User: The target is a bacterial Lcl C-terminal domain-containing protein: MGSEKSRFLKRDDGTVYDSVTSVTWMANDSFLDLERDVSYSEAEDYVKETNKKKVGGYGDWRIPNIHEASSIFDKEKLNKDSKGGDIFLDSVFPPGAANCTWTSSTRGKEAQIMFYANGCPYWYQKDDKTISHAVRLVRRDN

The starting design is a 63-residue minibinder: MSEEEEKMLEMLEKIKETLIELDKEVDKSEELDKATKAKLNQLIDELKLYTQEMKRAVEDFFQ

Folding the sequences together gives this model.
């Protein structure tokens, strides 16, 4: 049965395939790549730049929706954020990432983040960087 | 906006500002070890998120 297969396949091109959701993630989030926090608009710029570079051979990277962002939270998997704080992501994702990701759930001047220290979504101001804001990009095969 | 709503939102903004200052004080401390700073920074981030959730709840209640 396929239930004991490794959920995540880390590739040598900096991508991670998730067999449970059938999406592909970047292994690094924007904090690991840029070494700085990003607002929502800066995350959108990061999407454009990532697509220009064709990371993993793909040009269709995007900000995850809230369900995709939630799906990689795993309270049984201890990882470390950029400040050494506990976050709960599989070790296939490198340590030192931000403790959250922006998502595509927006309303007015706010967007939802997924907070990986507790697995809960929160609404936050798009232009606010007072927590470790970053984005982990995702895409799906057609 | 009602006077009650304005007061609640002002208090939440002051709490957020205080948490930002606390985060700076934790970061610059020479007496706290790295592990303690990491735990405190995470808790402060969580509290900042709670203040934003409360701001939204206040705005929704007064809608």
């Amino acid at each position: 049965m396929g239930s004991e297969k490794s959920r995540f396949l880390k590739r040598d091109d900096g991508t991670v395939y998730d067999s449970v959701t059938s999406v592909t993630w970047m292994a690094n989030d924007s904090f690991l790549d840029l070494e700085r926090d990003v607002s929502y608009s800066e995350a959108e710029d990061y999407v454009k730049e990532t697509n220009k570079k064709k990371v993993g051979g793909y040009g269709d990277w995007r900000i995850p929706n809230i369900h995709e962002a939630s799906s990689i939270f795993d309270k049984e998997k201890l990882n470390k954020d950029s400040k050494g704080g506990d976050i709960f992501l599989d070790s296939v994702f490198p340590p030192g990432a931000a403790n959250c990701t922006w998502t595509s759930s927006t309303r007015g001047k706010e967007a939802q983040i997924m907070f990986y220290a507790n697995g809960c979504p929160y609404w936050y101001q798009k232009d606010d960087k007072t927590i470790s804001h970053a984005v982990r990009l995702v895409r799906r095969d057609n | 906006m009602s006077e009650e709503e304005e007061k609640m939102l002002e208090m939440l903004e002051k709490i957020k500002e205080t948490l930002i200052e606390l985060d700076k004080e934790v970061d610059k401390s020479e007496e706290l070890d790295k592990a303690t700073k990491a735990k405190l920074n995470q808790l402060i981030d969580e509290l900042k998120l709670y203040t934003q959730e409360m701001k939204r709840a206040v705005e929704d209640f007064f809608q």

How does it sit on the target?

Advisor: All structures and binding effects described here are computed, not measured. The binder's second helix supplies most of the interface. Its A38, N41 and Q42 lie along the target's K83 to D86 stretch, its L49 sits among hydrophobic side chains, and its R56 reaches target E110. From the first helix, K16 and I20 meet the target loop carrying D128 and T130.

User: What does A38L do in the first round? The binder's alanine rests against target G84.

Advisor: The modelled interaction gets weaker, and the binder cannot be placed reliably. Leucine may be too bulky so close to the target's backbone.

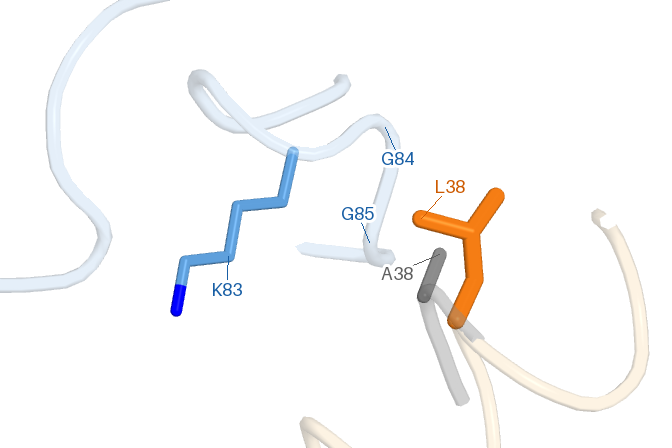
A38L beside target K83, G84 and G85, with the old side chain gray, the new one orange and target residues blue. The close-ups each come from a single predicted structure, whose polar contacts are dashed; the description keeps to bonds found in a majority of the models.

User: And R56K? The arginine forms a salt bridge with target E110, close to the positive charge of target R107.

Advisor: Predicted stability is essentially unchanged, so the starting design remains the baseline. Lysine loses the salt bridge and leans against R107, suggesting that the bridge contributes little overall.

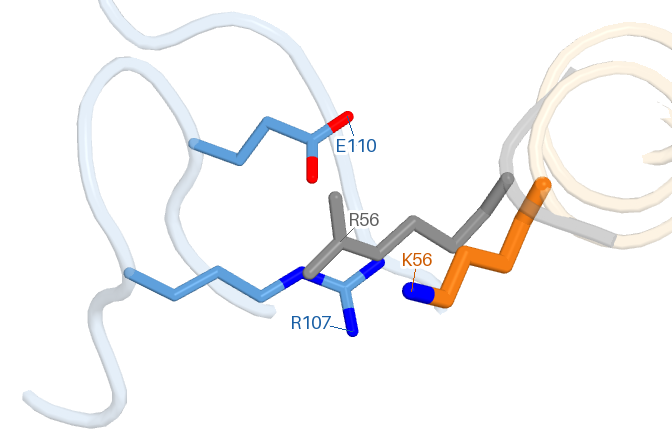
R56K with target R107 and E110.

User: What about A38G with K48L? Binder A38 touches target G84, while K48 contacts target I131 and hydrogen-bonds to the backbone of T130.

Advisor: The pair is predicted to stabilize the complex, and both substitutions enter the baseline. G38 makes a backbone-to-backbone hydrogen bond with target K83, L48 lies against target T130 and I131, and binder K16 gains contact with T130. Glycine may allow a closer approach while leucine supplies nonpolar packing, but their contributions cannot be separated.

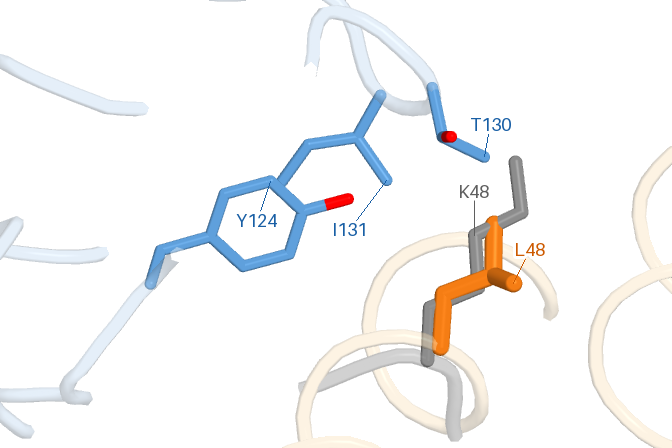
K48L with target Y124, T130 and I131.

User: Binder K16 now touches target T130 and forms a salt bridge with D128. How does K16Y fare?

Advisor: It weakens the modelled interaction. No dependable structure emerges, but a neutral ring cannot replace the charge pairing with D128, which may account for the loss.

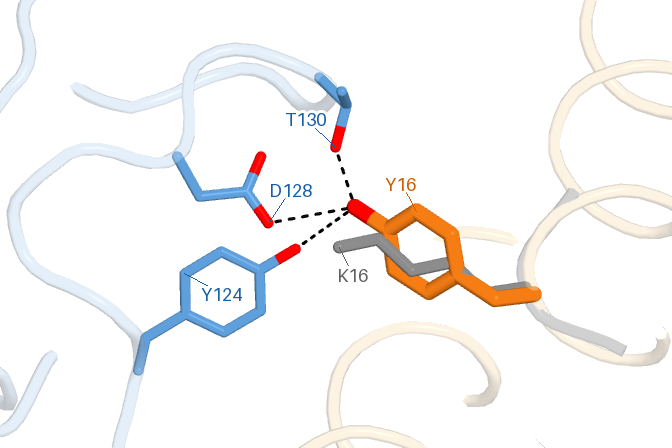
K16Y with target Y124, D128 and T130.

User: What happens with G38L, replacing the glycine that bonds to the backbone of target K83?

Advisor: This is predicted to destabilize the complex, leaving the binder's placement uncertain. Leucine has now lost to both alanine and glycine, consistent with a shortage of room.

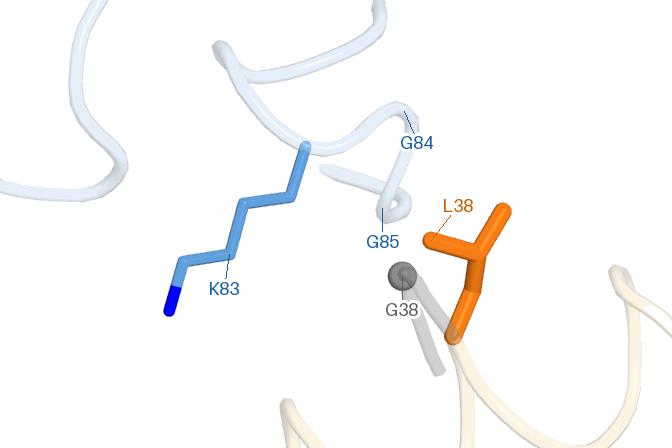
G38L with target K83, G84 and G85.

User: The next round combines E46T and E53N. Binder E46 contacts target F115, and E53 hydrogen-bonds to the backbone of target W123.

Advisor: The modelled interaction gets weaker, with no trustworthy arrangement to inspect. The shorter side chains may fail to reach their partners, though either substitution could be responsible.

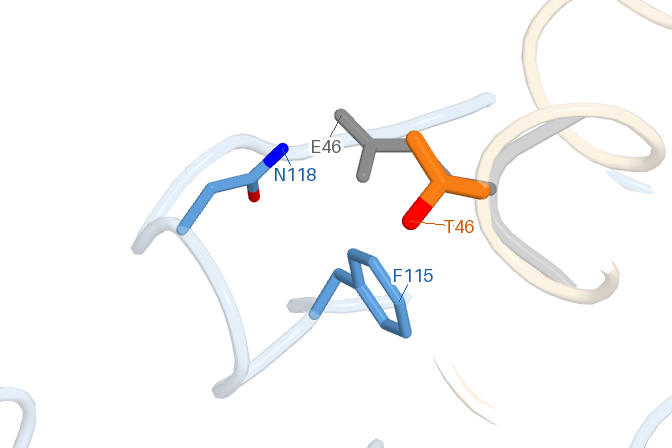
E46T with target F115 and N118.

User: Binder Q52 lies against target Y124. Does Q52M change anything?

Advisor: The modelled interaction holds steady, and the baseline keeps glutamine. Methionine touches the same ring, so a less polar side chain seems to offer no advantage.

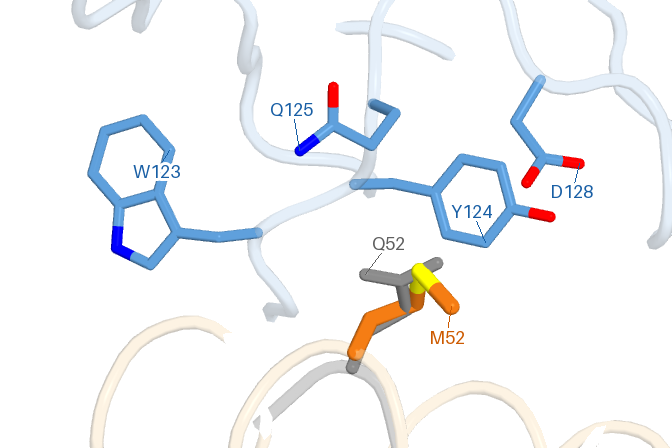
Q52M with target W123, Y124, Q125 and D128.

User: And K39I? That lysine only grazes target G85.

Advisor: It is predicted to destabilize the complex greatly, and the binding geometry becomes uncertain. Lysine's faint contact does not explain this. Its charge may matter, or isoleucine, which branches next to the backbone, may suit this helix poorly.

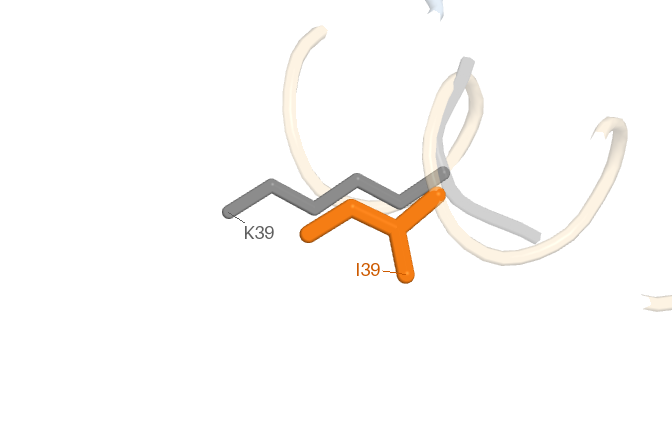
K39I, with no target residue near enough to be drawn.

User: What about Q42N? In the baseline, the glutamine touches target G85, D86 and A117 and hydrogen-bonds to the D86 backbone.

Advisor: The modelled interaction gets stronger, so N42 is carried forward. It keeps the D86 bond and A117 contact, and makes a hydrogen bond to target N99, as glutamine does in the starting design. Binder K34 also gains contact with target K83. The shorter amide probably fits this polar site more comfortably.

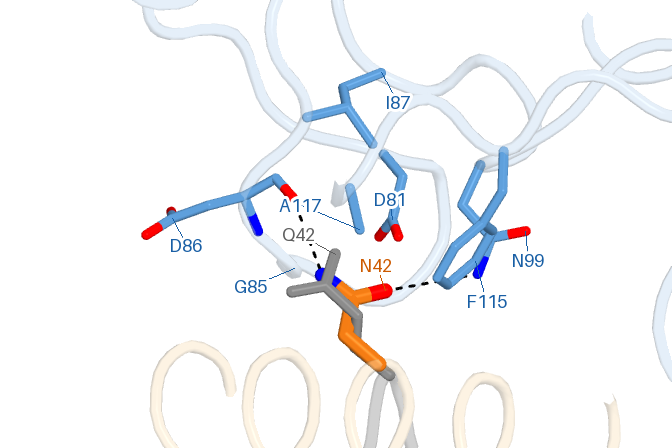
Q42N with target D81, G85, D86, I87, N99, F115 and A117.

User: Binder G38 still has its backbone bond to target K83. What does G38V do?

Advisor: A large destabilization of the complex is predicted, without a reliable bound structure. Valine's branch may crowd the target's backbone, again pointing to limited space.

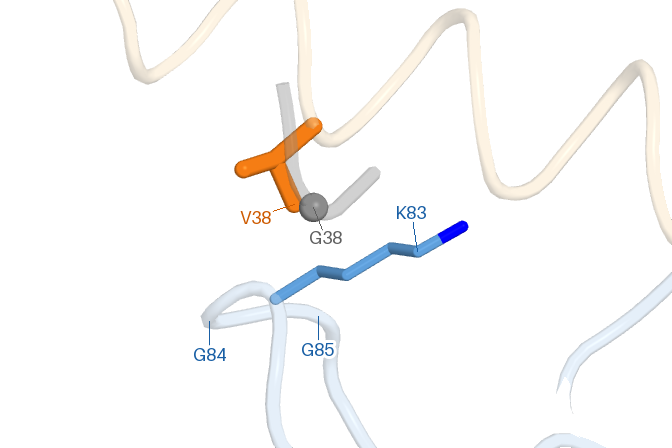
G38V with target K83, G84 and G85.

User: How about K39M, where the lysine now brushes target G85 and D86?

Advisor: The modelled interaction weakens. Methionine just skims G85, while binder K34 and G38 lose their contact and backbone bond, respectively, with target K83. Both replacements at position 39 remove a positive charge, so attraction to the acidic D86 may help seat this part of the helix.

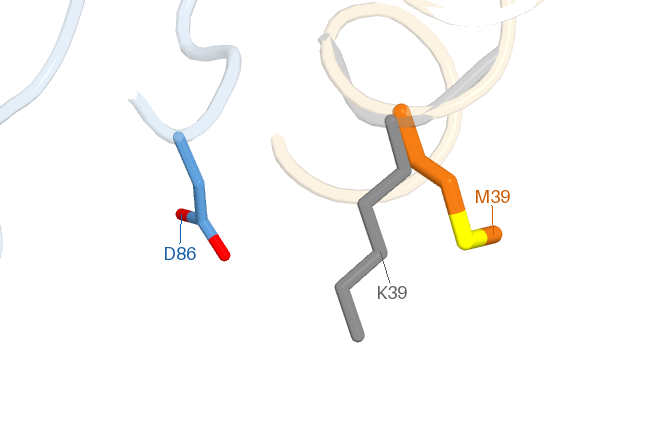
K39M with target D86.

User: Binder N41 rests against target K83. What comes of N41W?

Advisor: Tryptophan is predicted to destabilize the complex. It still touches K83, but binder D23 loses a salt bridge to that lysine, and binder K34 loses contact with target K83 and G84. The large ring may disturb these neighbouring interactions.

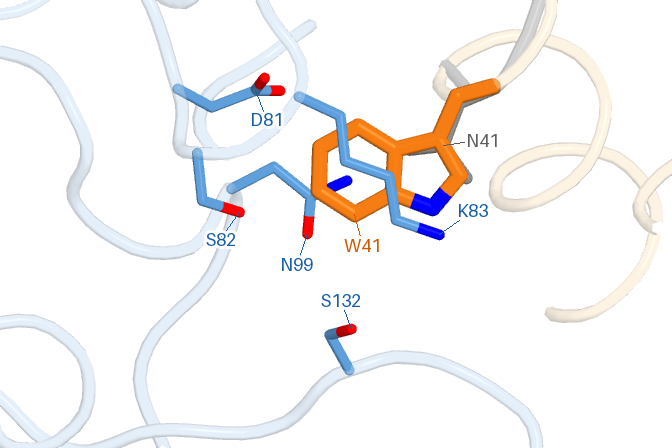
N41W with target D81, S82, K83, N99 and S132.

User: And L49Y? The leucine sits among target I113, F115, Y122, Y124 and I131.

Advisor: The modelled interaction gets much stronger, and Y49 joins the baseline. Tyrosine keeps all those contacts and adds a hydrogen bond to target H133. Elsewhere, binder N41 and N42 gain hydrogen bonds to target K83 and D81, respectively, although binder D23 loses its salt bridge and E46 its packing against F115. The ring probably fills the hydrophobic pocket while delivering its hydroxyl to a polar partner.

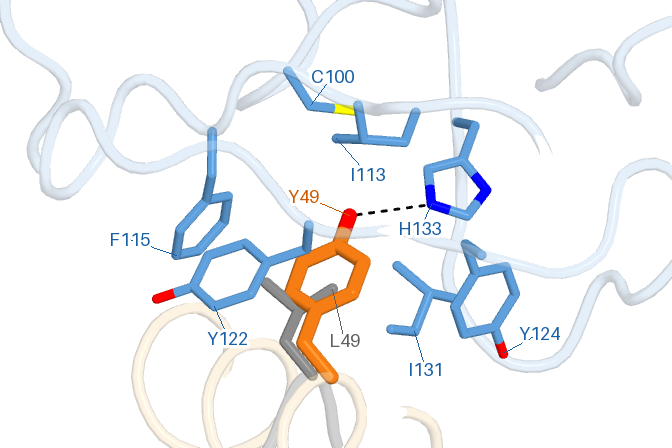
L49Y with target C100, I113, F115, Y122, Y124, I131 and H133.

User: Binder Q52 now hydrogen-bonds to target E110 as well as touching Y124. What does Q52F do?

Advisor: Predicted stability stays about level, so glutamine remains. Phenylalanine contacts target Y124, D128, T130 and I131, but the E110 bond disappears, as does binder K16's salt bridge with D128. The gains and losses may cancel.

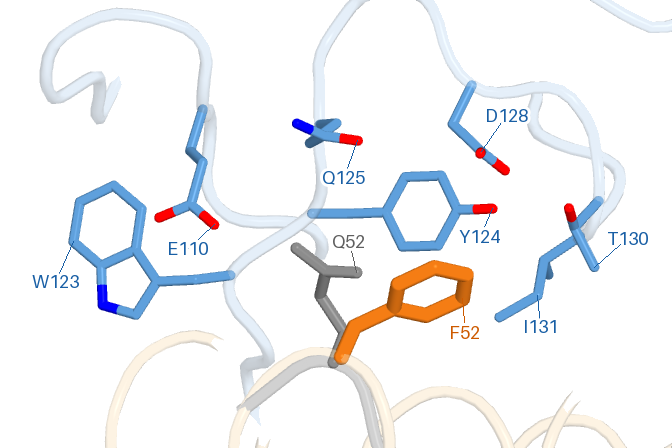
Q52F with target E110, W123, Y124, Q125, D128, T130 and I131.

User: What about A35E? The alanine has only marginal contact with target G84.

Advisor: There is little change in the modelled interaction, and the baseline keeps alanine. Glutamate forms a salt bridge with target K80 but also approaches target D86, whose repulsion may offset the attraction.

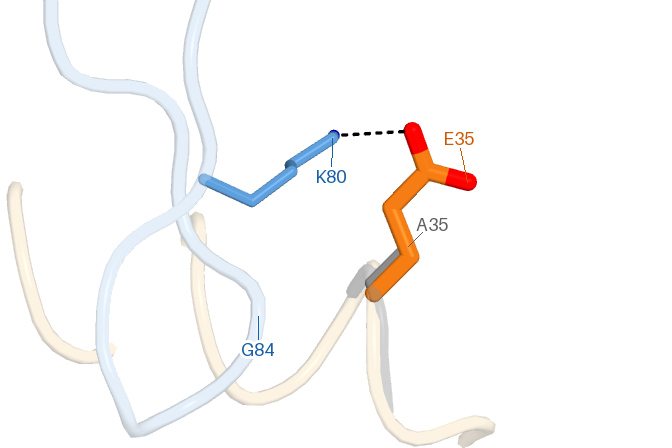
A35E with target K80 and G84.

User: Binder Y49 occupies the hydrophobic pocket and bonds to target H133. How does Y49F compare?

Advisor: Removing the hydroxyl is predicted to destabilize the complex. Phenylalanine keeps the same packing partners but cannot make the H133 bond. Binder N42 also loses its bond to target D81, and L48 its contact with target T130, while binder D23 and N42 pick up interactions with target K83 and F115, respectively. This suggests that tyrosine's hydroxyl contributes something the ring alone cannot.

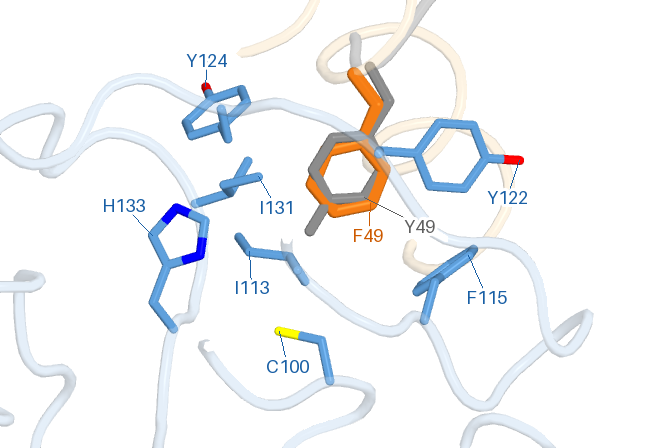
Y49F with target C100, I113, F115, Y122, Y124, I131 and H133.

User: And E46K? The glutamate now sits at the fringe of target F115, N118 and Y122.

Advisor: The modelled interaction gets weaker. Lysine brushes the same residues, but hydrogen bonds vanish between binder N42 and target D81, and between binder E53 and the target's W123 backbone. The local contacts offer no explanation, though reversing the charge might shift the helix.

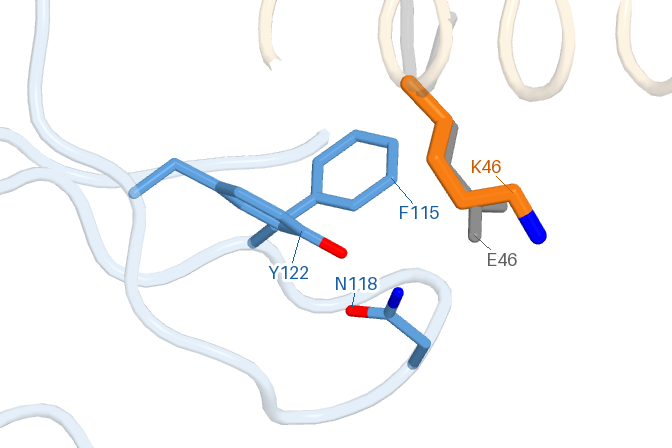
E46K with target F115, N118 and Y122.

User: Which design comes out best overall?

Advisor: The one carrying A38G, Q42N, K48L and L49Y, which has a confidently modelled interface and a much stronger predicted interaction than the starting design: MSEEEEKMLEMLEKIKETLIELDKEVDKSEELDKATKGKLNNLIDELLYYTQEMKRAVEDFFQ

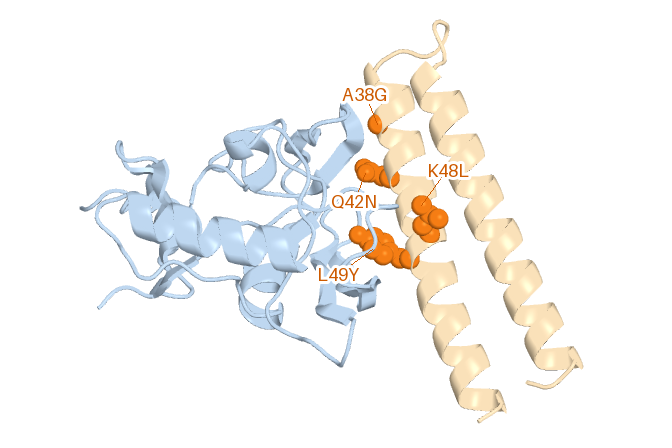
The final complex, with the target pale blue, the binder pale orange and side chains that differ from the start as orange spheres.

User: So what does this target want from a binder?

Advisor: The predictions favor a helix anchored by tyrosine at position 49, with its ring in the target's hydrophobic pocket and its hydroxyl reaching H133. They also favor asparagine at 42, a short amide that bonds to target D81, N99 and the D86 backbone. Glycine at 38 and leucine at 48 are favored as a pair, meeting the target's K83 backbone and its T130 and I131, respectively.

They favor keeping the binder's K16, K39, N41 and E46, even though K39 and E46 make little direct contact. Binder E53 bonds to the target's backbone, but its own contribution is untested. Positions 35, 52 and 56 tolerate the substitutions tried without predicted gain. The changes to avoid, on these predictions, are added bulk at 38 or 41, hydrophobic replacements at 39, a positive charge at 46 and loss of the hydroxyl at 49.